Engineer: The target is a STAS/SEC14 domain-containing protein from Roseivirga pacifica, possibly a single domain of it: MDFHVEVLSEVGVISGKVEGDLTLVVAREYLRQVNRAIRDSGVERIVSDLRSSSVKINKVELESLSKELVQLGTKKVCRRAIVLSGDVNVYKQWENFNLREGFHHLKLFVDKDQAMEWLVEH

The starting design is an 89-residue minibinder: GEEEVLKLLEEMAEKTDPGKVSVYPLFLDDDVLEFIAKKIVNGKIEEVIKDLREIIKWSEPSKKEIENIIKNLRKALKEVKKEEEEENQ

Predicted complex (target, then binder):
């Protein structure tokens, strides 16, 4: 399994990390695990550290995944921070697909500490 | 109407720190802009205002990014109005 999901109860944040190839299958399973952690913990603030991943998802697959967000258990009130180290184009597409589906609480960062500050301050 | 939405965006741009810089700037693509424009043309002004306030609050865009949204939304509104006129003929 190329990802890990952990509940950081002291700060009220779910911390996820994906390493290696980020395919549609991996992304879908990652989202399921994050959403399960949300249901089990009641925590609705998520940081996804994707700096060690390599995206293998095309635009058509990203659009399809965004339309599955509700079915996968994603709540529109959840705050989702994504931490990146490289090519942002795929994630800007993801951001726009999320906006189309009504998911407005998604933000991209290069700095994990800034992502954490954004999550806990709001 | 649509002038209320555009005035809101102009006011939010004016309140944004002019020195604010975004590493990953907020960009609304043509599909998102069309979606918003269709809501405006269909009279869902309060819903659009709520959505835009949320998007800007959470994305924290720069003044320039908001100004670009205004410019591109004006274009999207013009195109949506043209399409609806053609469909009603």
């Amino acid at each position: 399994m190329d990802f890990h999901v952990e509940v950081l109860s002291e700060v009220g944040v779910i911390s996820g990390k994906v390493e290696g190839d980020l395919t549609l299958v991996v992304a879908r399973e990652y989202l399921r695990q994050v959403n399960r952690a949300i249901r089990d913990s009641g925590v609705e603030r998520i940081v996804s550290d994707l700096r060690s991943s390599s995206v293998k998802i095309n635009k058509v697959e990203l659009e399809s995944l965004s339309k599955e967000l509700v079915q996968l258990g994603t709540k529109k009130v959840c705050r989702r921070a994504i931490v990146l180290s490289g090519d942002v184009n795929v994630y800007k597409q993801w951001e726009n697909f999320n906006l189309r589906e009504g998911f407005h609480h998604l933000k991209l960062f290069v700095d994990k500490d800034q992502a954490m500050e954004w999550l806990v301050e709001h | 109407g649509e002038e209320e939405v555009l005035k809101l965006l102009e006011e939010m741009a004016e309140k944004t720190d002019p020195g604010k810089v975004s590493v990953y700037p907020l960009f609304l693509d043509d599909d998102v802009l069309e979606f918003i424009a269709k809501k405006i043309v269909n009279g869902k002004i309060e819903e659009v205002i709520k959505d835009l306030r949320e998007i800007i609050k959470w994305s924290e865009p720069s003044k320039k990014e908001i100004e670009n949204i205004i410019k591109n939304l004006r274009k999207a509104l013009k195109e949506v109005k043209k399409e609806e006129e053609e469909e009603n003929q």

Where do they meet?

Analyst: A binder loop runs along the target, with Y24 against target L84, V88, L108, F109 and V110, and the backbone of F27 and D29 hydrogen-bonding to target N96. On binder helix 2, D31 and V32 meet target R100. On helix 3, D51, E54 and I55 gather around target H104, while W58 lies against target R79, H105, W118 and H122. Binder S59 and E60 engage target K107. All structures and binding effects here are computed, and none has been tested by experiment.

Engineer: What does D51T/E60I do to the starting design?

Analyst: It ranks far lower, with no reliable pose. Binder D51 rests on target H104, and E60, in the loop after helix 3, makes a salt bridge to target K107 and a hydrogen bond to H122. Isoleucine's side chain can do neither, which may matter, but threonine could share the blame.

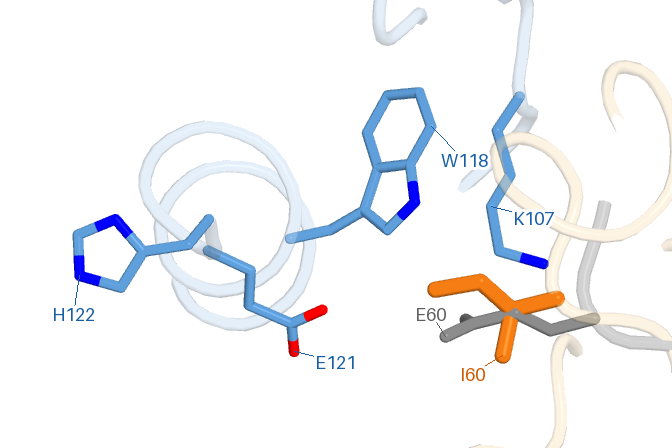
E60I is shown near target K107, W118, E121 and H122, with the old side chain gray, the new one orange and target residues blue. Dashes in these pictures mark polar contacts in a single prediction; only those that persist from model to model count as bonds in the text.

Engineer: How does L28Q/E60L fare?

Analyst: It is predicted to destabilize the complex severely, leaving the binder's placement uncertain. Binder loop residue L28 only grazes target N96 and L99, while leucine at 60 again removes the charge facing target K107. That recurring loss is suggestive, though neither round isolates it.

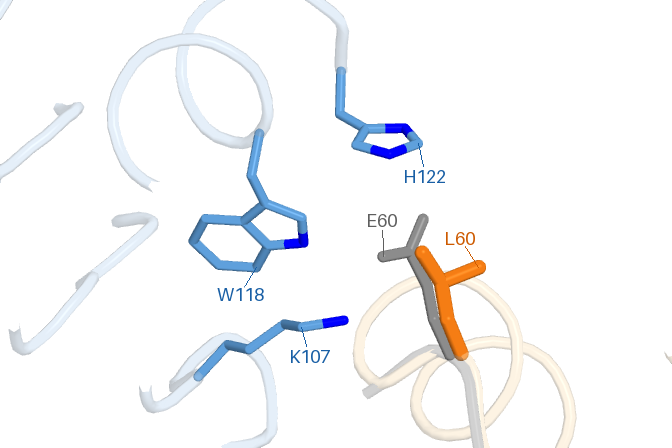
E60L is shown with target K107, W118 and H122.

Engineer: What about Y24N/E54Q?

Analyst: Predicted affinity falls sharply, and no dependable arrangement emerges. The ring of binder Y24 covers the hydrophobic patch around target V88 and F109, for which small, polar asparagine seems a poor match. Glutamine also removes the charge from E54, a hydrogen-bond partner of target H104, so both may contribute.

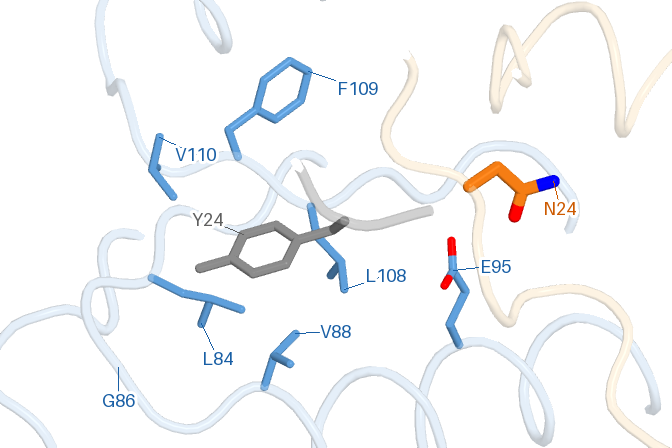
Y24N is shown beside target L84, V88, L108, F109 and V110.

Engineer: And D29E, in the binder's loop?

Analyst: It is plainly inferior by the score. Glutamate keeps the backbone hydrogen bond and packing with target N96. Elsewhere, binder F35 gains contact with target R100, but D31 and V32 stop packing there, and binder S59 loses its backbone bond to target K107. The extra methylene may shift how the binder sits.

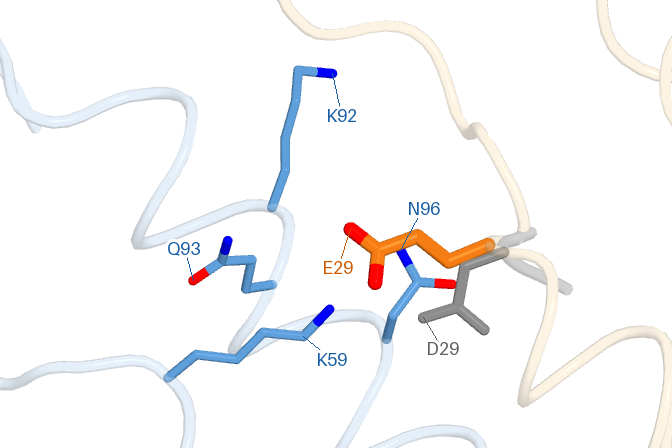
D29E is shown with target K59, K92, Q93 and N96.

Engineer: What happens with D51Q on helix 3?

Analyst: It is predicted to diminish binding. Glutamine still lies against target H104, but binder E60 loses its hydrogen bond to target H122. A short acid may suit the neighboring histidine better, although the contacts offer little explanation.

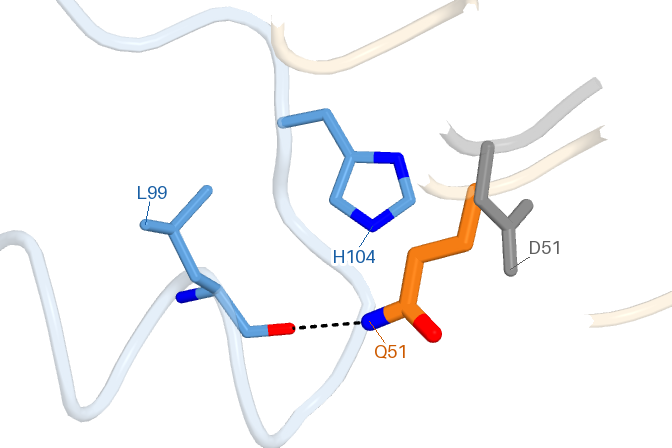
D51Q is shown near target L99 and H104.

Engineer: How does F27I/I55D compare?

Analyst: It ranks much lower and lacks a trustworthy pose. Binder F27 bonds to target N96 through its backbone, which isoleucine could in principle preserve. Binder I55 packs against target L99 and H104, where a partly buried aspartate would pay to shed its water. That makes I55D the likelier cause, by inference only.

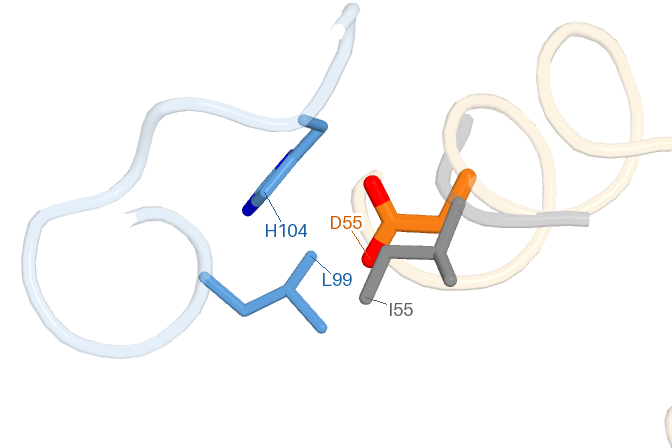
I55D is shown with target L99 and H104.

Engineer: What does the loop change P25R do?

Analyst: It is predicted to destabilize the complex greatly, and the binder has no well-defined position. Binder P25 only brushes target K92. Arginine gives up proline's backbone rigidity and brings a positive charge near that lysine, and either could disturb the loop.

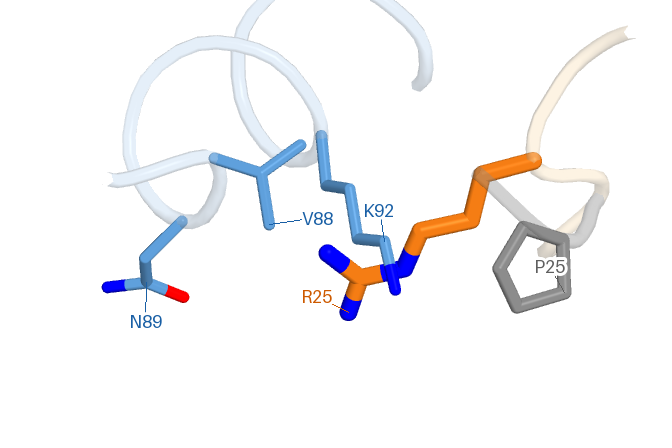
P25R is shown near target V88, N89 and K92.

Engineer: And Y24L/L28Q?

Analyst: Predicted affinity falls steeply, again without a credible pose. Leucine keeps binder position 24 hydrophobic but lacks the broad ring that spans target L84, V88 and their neighbors. Hydrophobicity alone may be insufficient, though L28Q, which makes a lightly contacting loop residue polar, confounds the comparison.

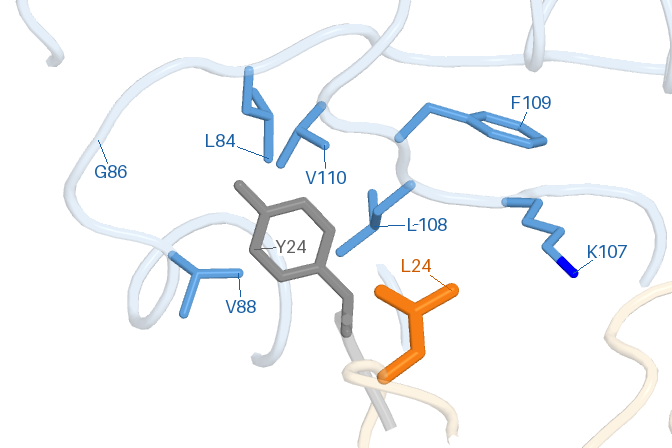
Y24L is shown beside target L84, V88, L108, F109 and V110.

Engineer: What is the effect of L26G?

Analyst: It is far inferior by the score, with the docking unresolved. Binder L26 makes only slight contact with target E95, so direct contacts hardly explain this. Leucine may help shape the loop, a role that flexible glycine would fill poorly.

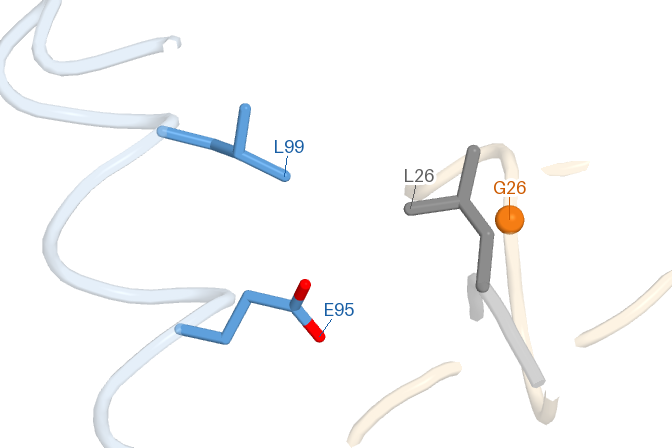
L26G is shown with target E95 and L99.

Engineer: How about D31E/S59L?

Analyst: It is predicted to boost binding and replaces the starting design as the running best. Binder E31 keeps the salt bridge and packing with target R100, though it nears the like-charged target E63. Binder L59 gives up serine's backbone bond to target K107 and lightly touches E95, L99, H104, L106 and K107. Binder W58 and E60 lose contacts with target H122, and E60 approaches target E121. Leucine may fill a partly nonpolar space well enough to offset these costs, but the credit belongs to the pair.

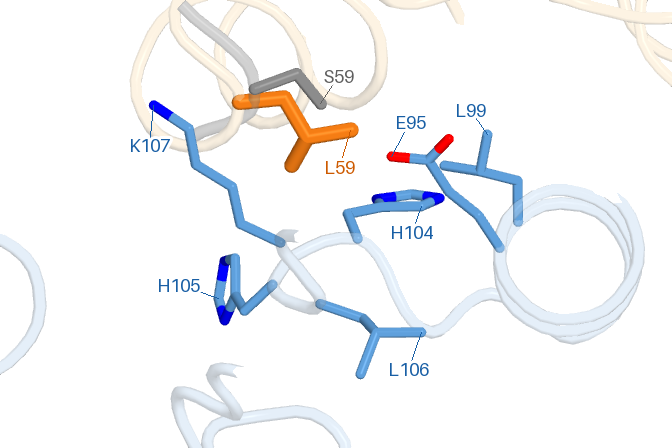
S59L is shown among target E95, L99, H104, H105, L106 and K107.

Engineer: On that background, what does F27E/K57E do?

Analyst: It ranks far below the running best, and its pose is unreliable. Binder F27 contributes a backbone bond to target N96, while K57 on helix 3 has no lasting target contact. The pair makes an acidic binder more negative, but the contacts do not explain the result.

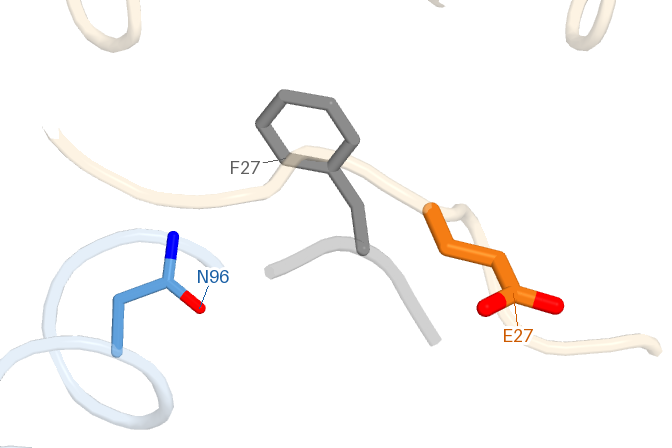
F27E is shown with target N96.

Engineer: And S22N/F27V?

Analyst: Predicted affinity rises, and both changes carry forward. Binder loop position 22 has no persistent target contact before or after, and V27 retains the backbone bond to target N96. The aromatic ring is evidently dispensable in this pair, though the contacts reveal no reason for the gain.

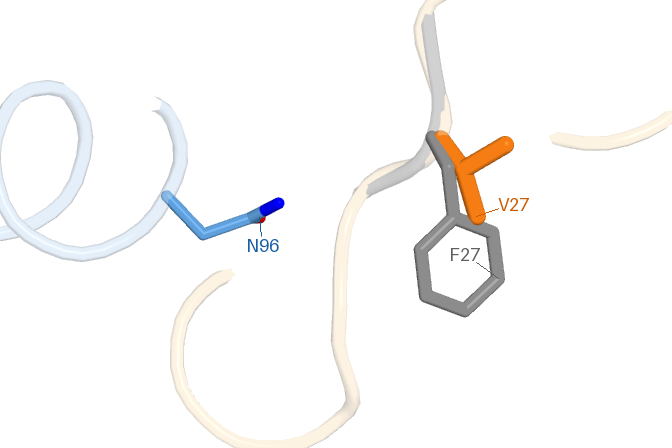
F27V is shown with target N96.

Engineer: What comes of L26K/L59A?

Analyst: It is predicted to diminish binding greatly, with no convincing pose. Binder L26 skims target K92, E95 and L99, so lysine puts a charge into mixed surroundings. Alanine at binder 59 shortens the side chain reaching toward target L99 and L106. Losing either leucine could be responsible.

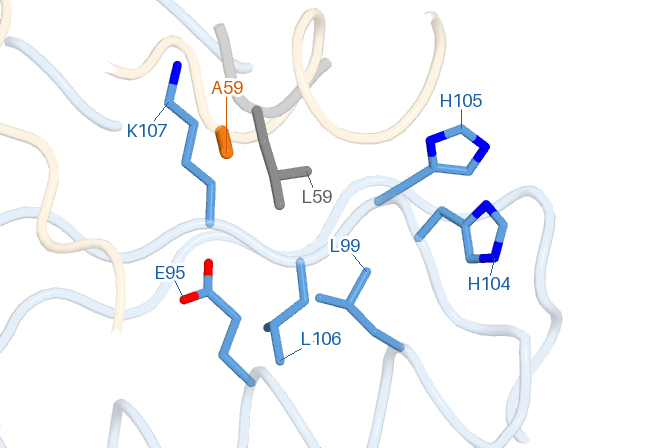
L59A is shown among target E95, L99, H104, H105, L106 and K107.

Engineer: How does D29N/F35L do?

Analyst: It is much inferior by the score. Binder N29 keeps its backbone bond and packing with target N96. On helix 2, L35 packs against target R100, which phenylalanine only grazed, and binder W58 regains target H122. These contacts do not account for the drop. Aspartate's charge or phenylalanine's support of the binder fold might matter.

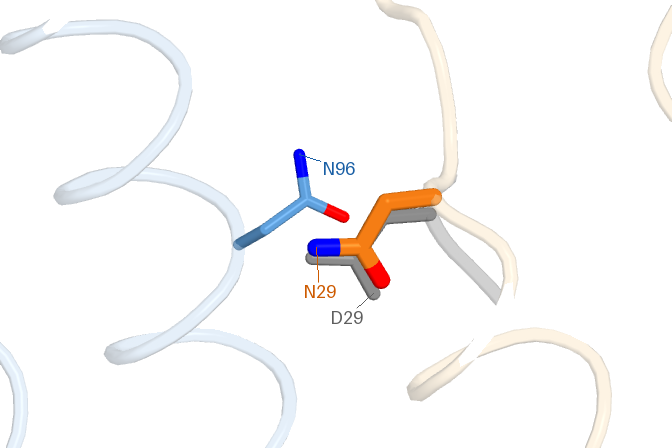
D29N is shown with target N96.

Engineer: What about V32R/L59A?

Analyst: It is predicted to destabilize the complex markedly, and the binder cannot be placed with confidence. Binder V32 packs against target N96 and R100, so arginine would set one positive charge beside another. Alanine again removes binder L59's light contacts around target L99, and the two effects cannot be separated.

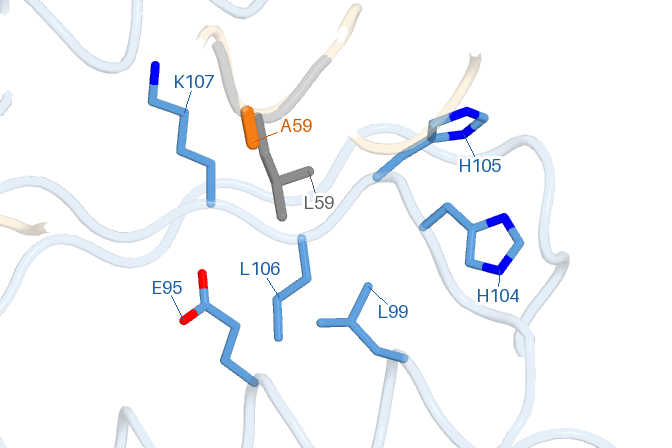
L59A is shown beside target E95, L99, L106 and K107.

Engineer: And V32L?

Analyst: It is predicted to stabilize the complex and becomes the running best. Binder L32 trades valine's contact with target N96 for L99 while keeping R100. Binder F35 now packs on target R100, binder L59 settles against target E95 and L99, and binder E31 no longer crowds target E63. This single change suggests that a longer nonpolar side chain tightens the packing around target L99.

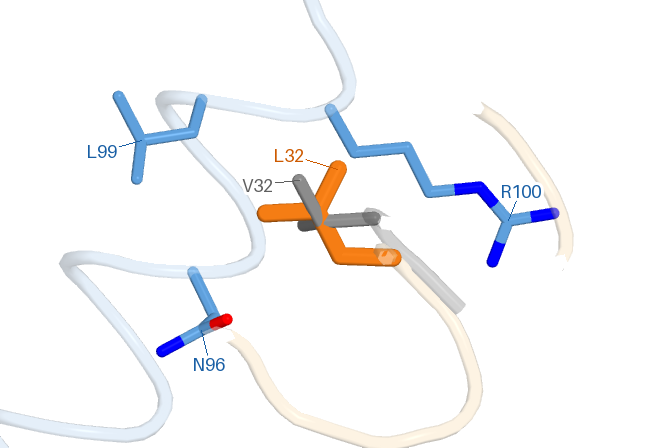
V32L is shown with target N96, L99 and R100.

Engineer: What does D51E/E60Y do from there?

Analyst: Predicted affinity falls a long way. Binder E51 still rests on target H104, but Y60 loses the salt bridge to target K107 and finds no stable replacement. Binder L59 gains packing on target K107 and loses it on E95. The missing charge pair is a plausible cause, though lengthening position 51 may hurt too, as D51Q suggests.

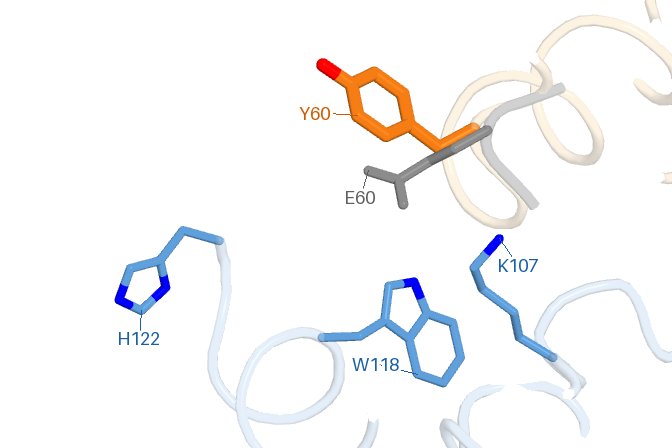
E60Y is shown with target K107, W118 and H122.

Engineer: How does V27E fare?

Analyst: It ranks about level, so the running best keeps valine. Binder E27 preserves the backbone bond to target N96 and adds a salt bridge to K92, while binder L59 loses packing on target E95. An exposed salt bridge may barely repay its desolvation cost. Since glutamate is tolerated here, the F27E/K57E result may reflect K57E or the different background.

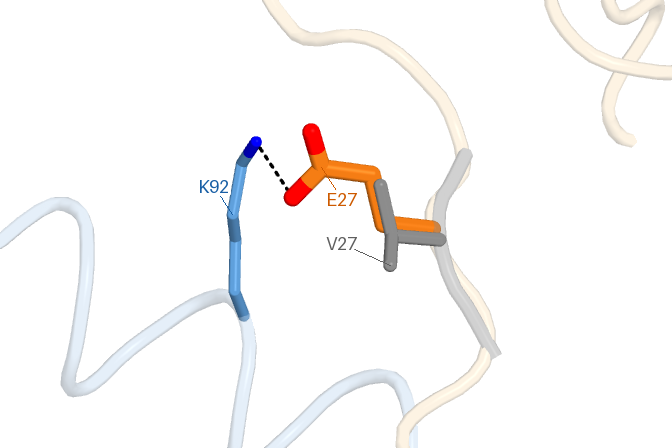
V27E is shown with target K92.

Engineer: Which design is best overall?

Analyst: The one carrying S22N/F27V/D31E/V32L/S59L ranks far higher than the start and has a confidently predicted interface. Its sequence is: GEEEVLKLLEEMAEKTDPGKVNVYPLVLDDELLEFIAKKIVNGKIEEVIKDLREIIKWLEPSKKEIENIIKNLRKALKEVKKEEEEENQ

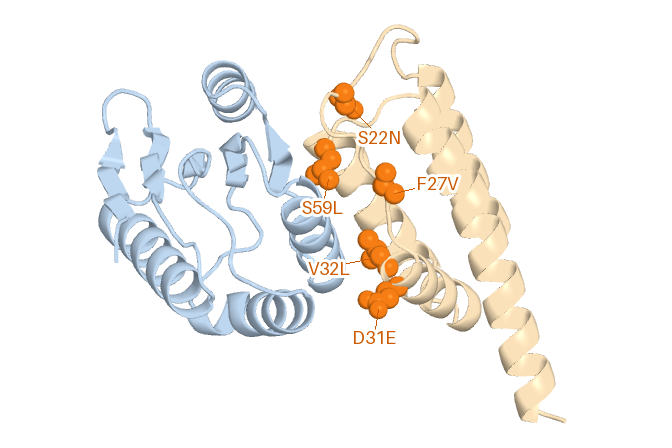
The whole final complex is shown with the target pale blue, the binder pale orange and the side chains that differ from the start as orange spheres.

Engineer: What does this target want from a binder?

Analyst: The predictions favor nonpolar packing around target L99, supplied by binder L32, I55 and L59, with F35 against target R100. Of those, only leucine at 32 shows its benefit in isolation. They also favor keeping binder Y24 over the hydrophobic patch around target V88 and F109, though it is only ever changed in pairs. Binder W58 makes broad aromatic contact around target H105, but no round tests it.

The binder loop needs to present its backbone to target K92 and N96, apparently helped by proline at 25, leucine at 26 and aspartate at 29, while 27 accepts valine or glutamate. Along helix 3 and just beyond, the preferred designs keep D51 and E54 by target H104 and an acidic E60 facing target K107.

The predictions argue against glycine at binder 26, arginine at 25 and longer side chains at 29 or 51. With less certainty, because the changes come paired, they also discourage charges at 32 or 55, a smaller side chain at 24, alanine at 59 and loss of the acid at 60.